The target is a PucR C-terminal helix-turn-helix domain-containing protein.

Target sequence: MLSDAASRFARYRRPTTSLAPDVDALLRAAASAALRDPDITEQCRRMLLPLAREDEERRSDLMATLRAYYACGARVDKTAERLFLHRNSVRYRLDRVVALLRLNIDAPQVMAAILFALAVADAV

Starting nanobody, numbered sequentially along the chain: QVQLVESGGGVVQTGDSLMLSCTVSGHNFTIEIMGWFRQTPRKQREFVAAIILLLGLRIYGNSVKGRFTVSRDNAKNMVYLRMNSLKPEDTAVYFCAVFVTEETENNEPELKVYWGQGTQVTVSS

Modelled complex:
């Protein structure tokens, strides 16, 4: 459960669906613990490296788009609304993500693993 | 839909070992992460251990690393926490938690966390 002060503002509304607070809290706690293990952090970094490299080299927003996609419940229309893009632009970026990761980003087990890896990246 | 039941808690002496187990039951879900947290009355819930199933990673809180081992039984949706070299500061209510994907009526997967009711571990000095 959230602390007293944090919980007063934890439920502000967003224009799109976001991860439930319990999911976010579990991922953050596991990610914080994982930072002390270089093998785990390297595995997470390696998983995301194709996206990070592409974003750096081509000045693209693939990582941010994937974060928004999962925060919006894996819904292209909601993601487009949140990012102020046409849905075709979001679809193009997500197709690029799939091509680079070679993973089905809509598979639940992949989604959970990527969310964990993103939480590790955010905790640095 | 999903229920978690912890067992194996009790009162032990400093230096003893215990094994906690957590049984996960229900229908139409897939477990993605399994973990353990603990709480004392005056502190926030503390992360103890977790398994990230797709990655095969086992993660431990700093205060328990080297003493506790998390494991699972793949066939039975059970997770275990072996606690060795117990100290009085390990006294807490231990909760298991699972990060699951559930199938909804709309055929859209939904990500949820479920918590058990907790089991008390008390370590006497």
């Amino acid at each position: 459960m959230l602390s007293d002060a944090a919980s007063r503002f934890a439920r502000y509304r967003r224009p799109t669906t976001s991860l439930a607070p319990d999911v976010d809290a579990l991922l953050r706690a596991a990610a914080s613990a994982a930072l002390r293990d270089p093998d785990i952090t390297e595995q997470c970094r390696r998983m995301l490296l194709p996206l990070a490299r592409e974003d750096e080299e081509r000045r693209s927003d693939l990582m941010a788009t994937l974060r928004a996609y999962y925060a919006c419940g894996a819904r292209v229309d909601k993601t487009a609304e949140r990012l102020f893009l046409h849905r075709n632009s979001v679809r193009y970026r997500l197709d690029r993500v799939v091509a680079l990761l070679r993973l089905n980003i809509d598979a639940p087990q992949v989604m959970a693993a990527i969310l964990f890896a993103l939480a590790v990246a955010d905790a640095v | 839909q999903v229920q978690l039941v912890e067992s194996g808690g009790g009162v032990v002496q400093t230096g003893d070992s215990l094994m906690l187990s957590c049984t996960v039951s229900g229908h139409n879900f897939t477990i993605e992460i399994m973990g353990w947290f603990r709480q004392t009355p005056r502190k926030q819930r503390e992360f103890v251990a977790a398994i990230i199933l797709l990655l095969g990673l086992r993660i431990y809180g700093n205060s328990v690393k080297g003493r506790f081992t998390v494991s699972r039984d793949n066939a039975k949706n059970m997770v275990y926490l072996r606690m060795n070299s117990l100290k009085p500061e390990d006294t807490a209510v231990y909760f298991c938690a699972v990060f699951v994907t559930e199938e909804t009526e709309n055929n859209e997967p939904e990500l949820k966390v479920y918590w058990g009711q907790g089991t008390q571990v008390t370590v006497s000095s």

All structures and binding effects here are computed predictions, not measurements.

## Mutant 1

Binder Ile52, in CDR2, packs against target Phe116. What does p.Ile52Met do?

Prediction: Affinity is much lower, and the starting nanobody remains the working design. No reliable pose emerges, so the cause is uncertain, but the site may depend on isoleucine's compact shape.

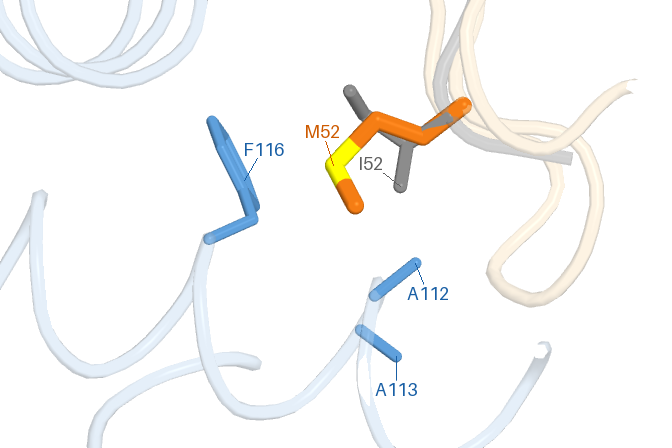
p.Ile52Met overlaid on the earlier pose near Ala112, Ala113 and Phe116, with the old side chain gray, the new one orange and target residues blue. These views use one predicted model apiece and draw its polar contacts as dashes; some don't hold up in repeat predictions, and the text doesn't count them.

## Mutant 2

Binder Leu55, also in CDR2, rests on target Ala113. How does p.Leu55Val fare?

Prediction: Modelled affinity falls sharply, and the substitution is dropped. The binder finds no convincing placement, perhaps because valine is too short to reach the target helix.

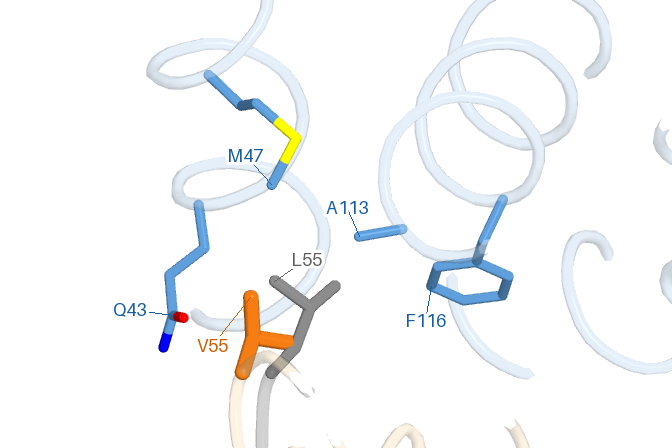
p.Leu55Val with target Gln43, Met47, Ala113 and Phe116.

## Mutant 3

In CDR3, binder Phe99 contacts target Val23, Leu27 and Ala112. What follows from adding a hydroxyl with p.Phe99Tyr?

Prediction: Affinity is essentially unchanged, so Phe99 stays. Tyrosine hydrogen-bonds to the backbone of target Val23 and Leu27 and trades Ala112 for Leu26, while binder Ile33 makes the opposite trade. The new bonds may only repay the cost of burying a polar group.

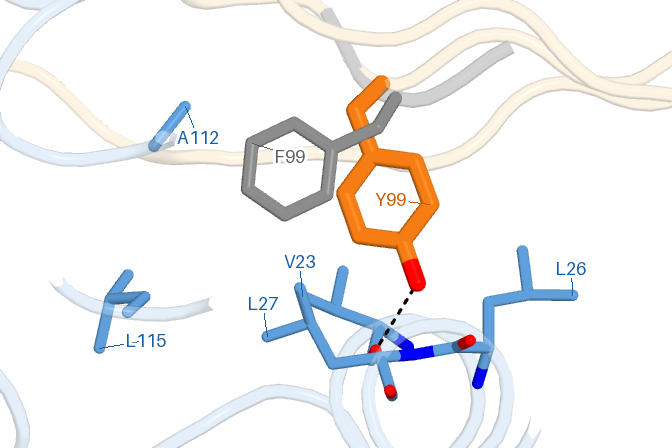
p.Phe99Tyr with target Val23, Leu26, Leu27, Ala112 and Leu115.

## Mutant 4

Binder Leu54, in CDR2, lies against target Gln109, Val110 and Ala113. What is the effect of p.Leu54Met?

Prediction: Computed affinity is higher, and Met54 joins the working design. It touches the same residues, so the contacts alone do not explain the gain. An unbranched, flexible chain may settle more easily against this helix.

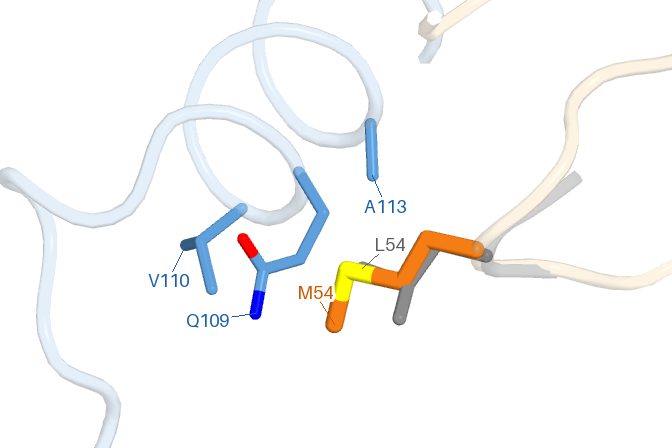
p.Leu54Met with target Gln109, Val110 and Ala113.

## Mutant 5

Binder Ile33, in CDR1, packs on target Leu26. Does removing a methyl group with p.Ile33Val matter?

Prediction: Affinity is far lower, and Ile33 is kept. Valine only grazes target Leu26 and Leu27, which suggests a gap in the hydrophobic packing. Binder Leu55 picks up target Phe116, but binder Glu108 loses its salt bridge to target Arg75.

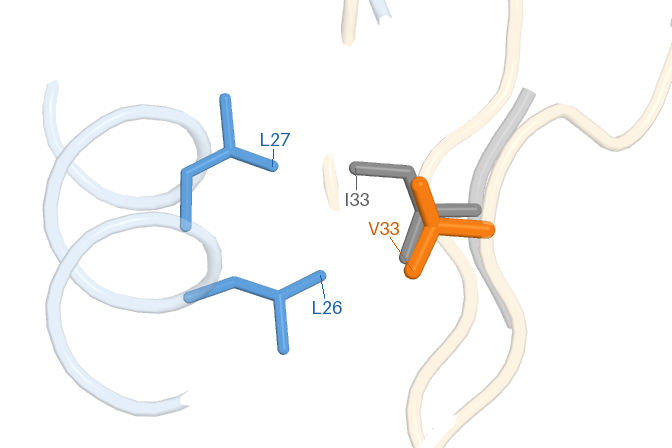
p.Ile33Val with target Leu26 and Leu27.

## Mutant 6

Binder Ile59, in CDR2, meets target Ala33, Ala34 and Phe116. What happens with its isomer, in p.Ile59Leu?

Prediction: The mutant has much lower predicted affinity and is set aside. Leucine leaves target Ala33 and reaches Ala30 and Ile40, while binder Leu55 gains target Phe116. The altered branching probably fits less well, despite the extra neighbours.

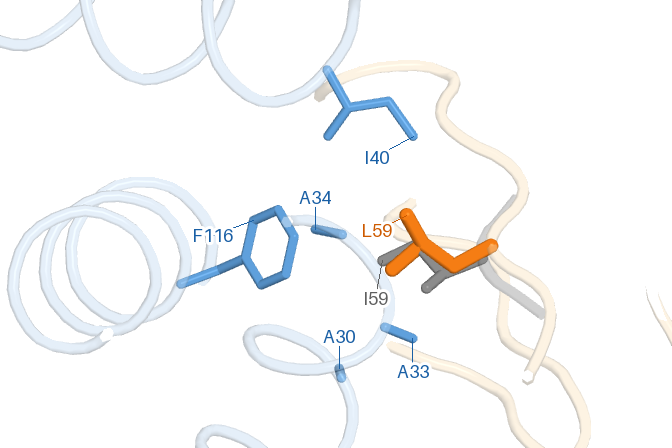
p.Ile59Leu with target Ala30, Ala33, Ala34, Ile40 and Phe116.

## Mutant 7

How does p.Ile52Leu affect the binder at the point where Ile52 meets target Phe116?

Prediction: Affinity drops steeply, so isoleucine stays. Leucine still touches Phe116, leaving no lost contact to blame. Together with the methionine result, this suggests a need for branching close to the backbone.

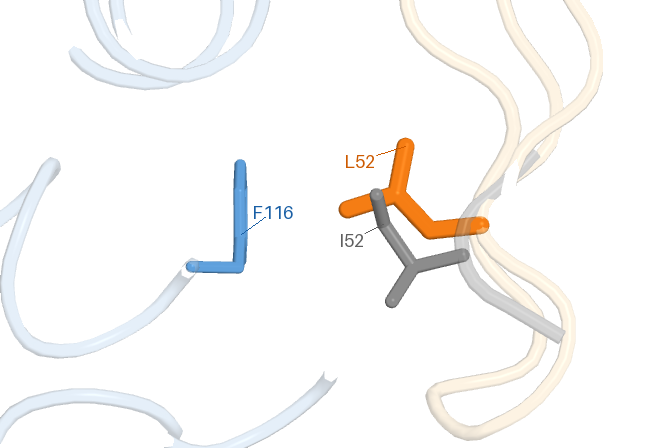
p.Ile52Leu with target Phe116.

## Mutant 8

What comes of p.Ile59Glu, which puts an acid where binder Ile59 contacts target Ala33, Ala34 and Phe116?

Prediction: Expected affinity is much lower, and the mutant is discarded. No dependable pose is found. A carboxylate would likely shed its water here with little compensation from these nonpolar residues.

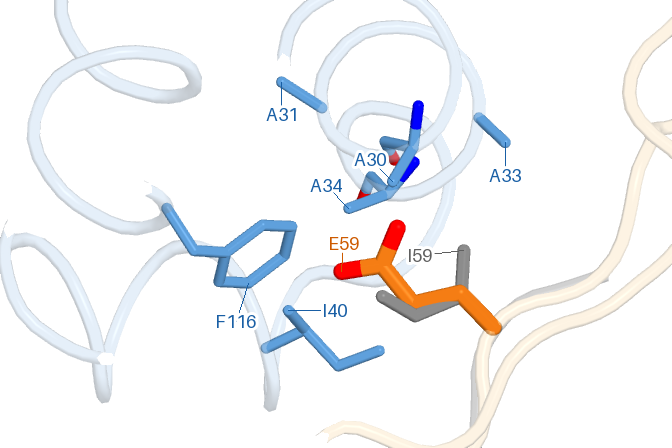
p.Ile59Glu overlaid on the earlier pose, with target Ala30, Ala31, Ala33, Ala34, Ile40 and Phe116.

## Mutant 9

Binder Met54 covers target Gln109, Val110 and Ala113. Where does p.Met54Ile leave the design?

Prediction: Affinity is far lower, and Met54 is retained. Isoleucine keeps the same partners, although target Leu26 passes from binder Ile33 to Phe99. Methionine outperforms leucine and isoleucine alike, so branching may hinder the fit here.

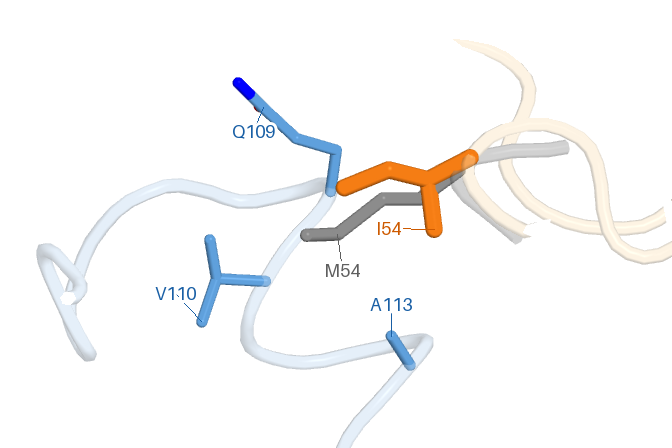
p.Met54Ile with target Gln109, Val110 and Ala113.

## Mutant 10

Binder Leu57, in CDR2, touches target Ile40 and Gln43. What does the bulkier p.Leu57Trp bring?

Prediction: Affinity stays about level, and Leu57 remains. Tryptophan adds target Cys44 and Phe116, but binder Glu32 loses target Gln109 and binder Met54 loses target Ala113. The gains and losses plausibly cancel.

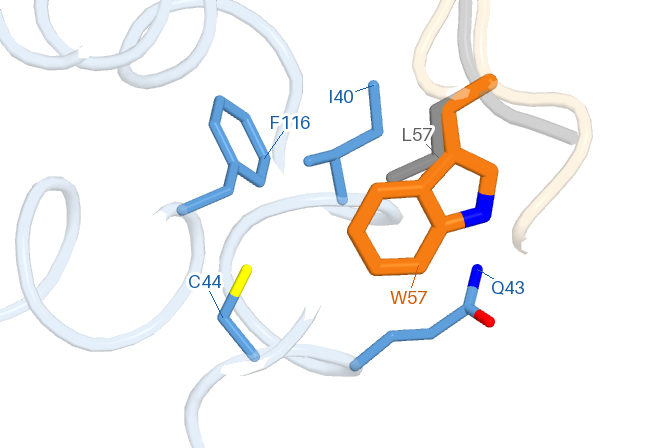
p.Leu57Trp with target Ile40, Gln43, Cys44 and Phe116.

## Mutant 11

How does a positive charge, introduced by p.Ile59Arg, behave where binder Ile59 packs on target Ala33, Ala34 and Phe116?

Prediction: A large fall in modelled affinity rules this mutant out, and its pose is uncertain. With leucine and glutamate also faring poorly, the site seems to need both isoleucine's shape and its nonpolar character.

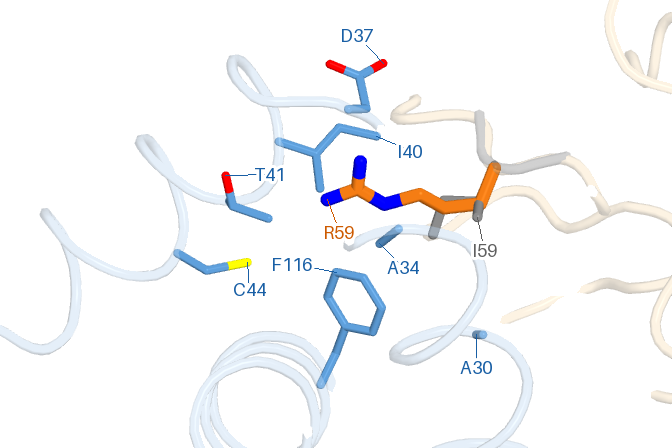
p.Ile59Arg overlaid on the earlier pose, with target Ala30, Ala34, Asp37, Ile40, Thr41, Cys44 and Phe116.

## Mutant 12

Binder Pro109, in CDR3, makes light contact with target Gly73. What changes with p.Pro109Leu?

Prediction: Affinity is higher, and Leu109 is carried forward alongside Met54. The leucine packs on target Met111, and binder Phe99 gains target Leu26. A longer nonpolar side chain probably covers surface that proline cannot reach.

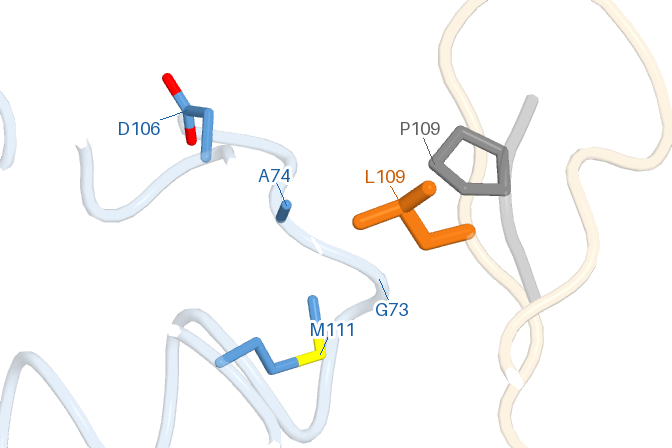
p.Pro109Leu with target Gly73, Ala74, Asp106 and Met111.

## Mutant 13

Binder Ile52 still contacts target Phe116. What does p.Ile52Leu do now that Leu109 is present?

Prediction: Computed affinity is again much lower, and the working design stands. The Phe116 contact survives, while binder Leu57 loses target Gln43. The preference for isoleucine therefore holds in both backgrounds.

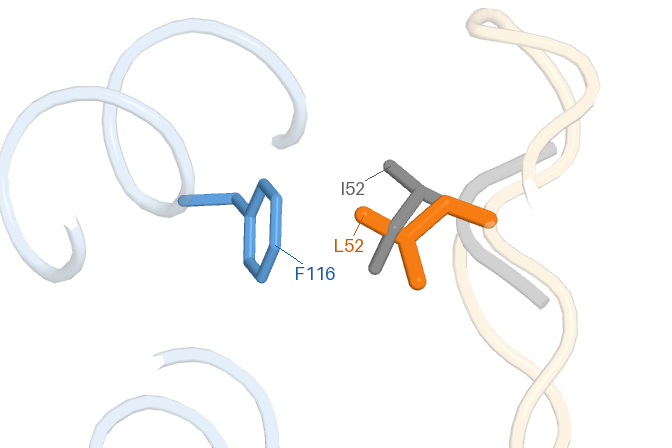
p.Ile52Leu with target Phe116.

## Mutant 14

Binder Leu111, in CDR3, packs against target Val23 and Met111. What results from p.Leu111Pro?

Prediction: Affinity is much higher, and Pro111 enters the working design. Proline keeps both partners. Binder Thr101 gains target Met111 and binder Leu109 gains target Asp106, while binder Phe99 gives up target Leu26. The rigid ring may hold the loop in a shape that suits the target.

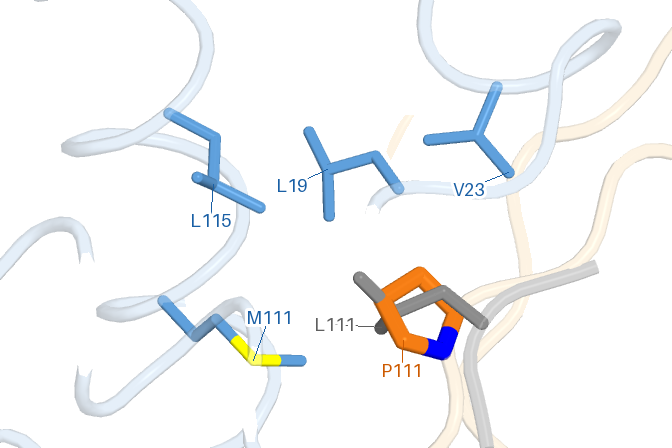
p.Leu111Pro with target Leu19, Val23, Met111 and Leu115.

## Mutant 15

Binder Leu55 now touches target Met47 and Ala113. How does the similarly sized but polar p.Leu55Asn compare?

Prediction: Expected affinity is lower, so Leu55 stays. Asparagine makes no lasting contact with the target, and binder Leu57 loses target Gln43. Taken with the valine result, this points to a need for both reach and hydrophobicity.

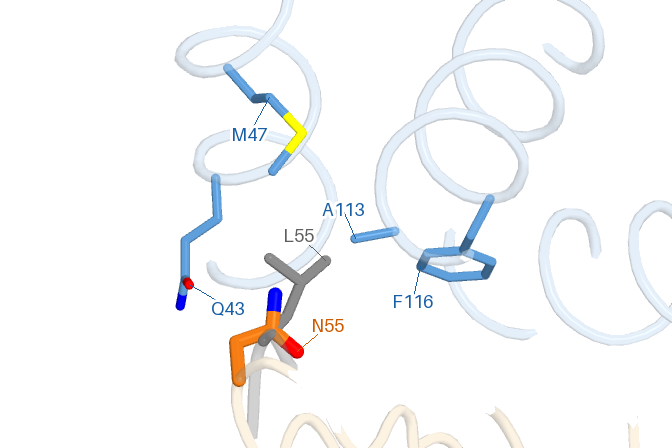
p.Leu55Asn with target Gln43, Met47, Ala113 and Phe116.

## Mutant 16

Binder Phe99 sits against target Val23, Leu27 and Ala112. What happens when p.Phe99Leu removes its ring?

Prediction: Affinity hardly changes, and Phe99 is kept. Leucine contacts only Leu27, so the other contacts, and the aromatic ring itself, appear dispensable.

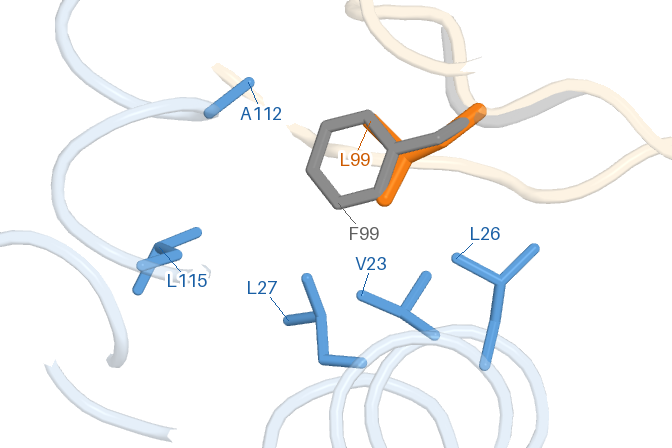
p.Phe99Leu with target Val23, Leu26, Leu27, Ala112 and Leu115.

## The resulting design

The best design is mutant 14, combining p.Leu54Met, p.Pro109Leu and p.Leu111Pro. Its interface is modelled with confidence, and its predicted affinity is much higher than the starting nanobody's.

Final sequence: QVQLVESGGGVVQTGDSLMLSCTVSGHNFTIEIMGWFRQTPRKQREFVAAIILMLGLRIYGNSVKGRFTVSRDNAKNMVYLRMNSLKPEDTAVYFCAVFVTEETENNELEPKVYWGQGTQVTVSS

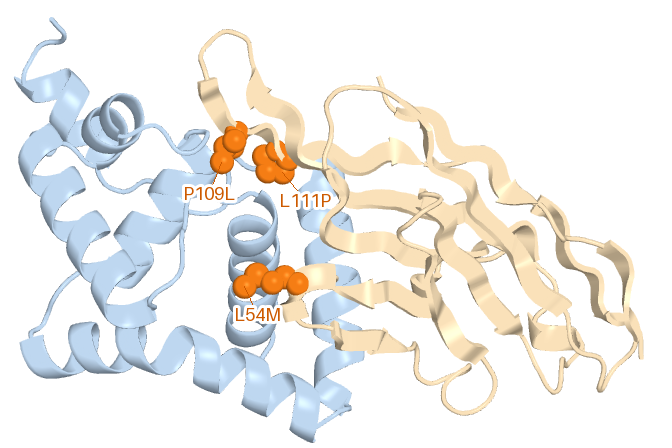
The final complex, with the target pale blue, the binder pale orange and the substituted side chains as orange spheres.

## What the target wants

The predictions favor closely fitted nonpolar side chains against the target's helices. On the binder, that means isoleucine at 33 against target Leu26, and at 52 and 59 around target Phe116. Near target Ala113, they favor flexible methionine at 54 and leucine at 55. In CDR3, leucine at 109 and proline at 111 suit the surface around target Met111.

Binder framework residues Phe37 and Phe47 add packing along the target helix from Leu26 to Ala33, and binder Glu108 forms salt bridges with target Arg75 and Lys78, though none of these positions is varied. Binder position 57 tolerates tryptophan and 99 tolerates tyrosine or leucine, without predicted gain.

The changes to avoid are shortening the side chain at 33 or 55, and introducing polarity at 55 or charge at 59. Seemingly conservative swaps also carry large predicted costs: leucine or methionine at 52, isoleucine at 54 and leucine at 59.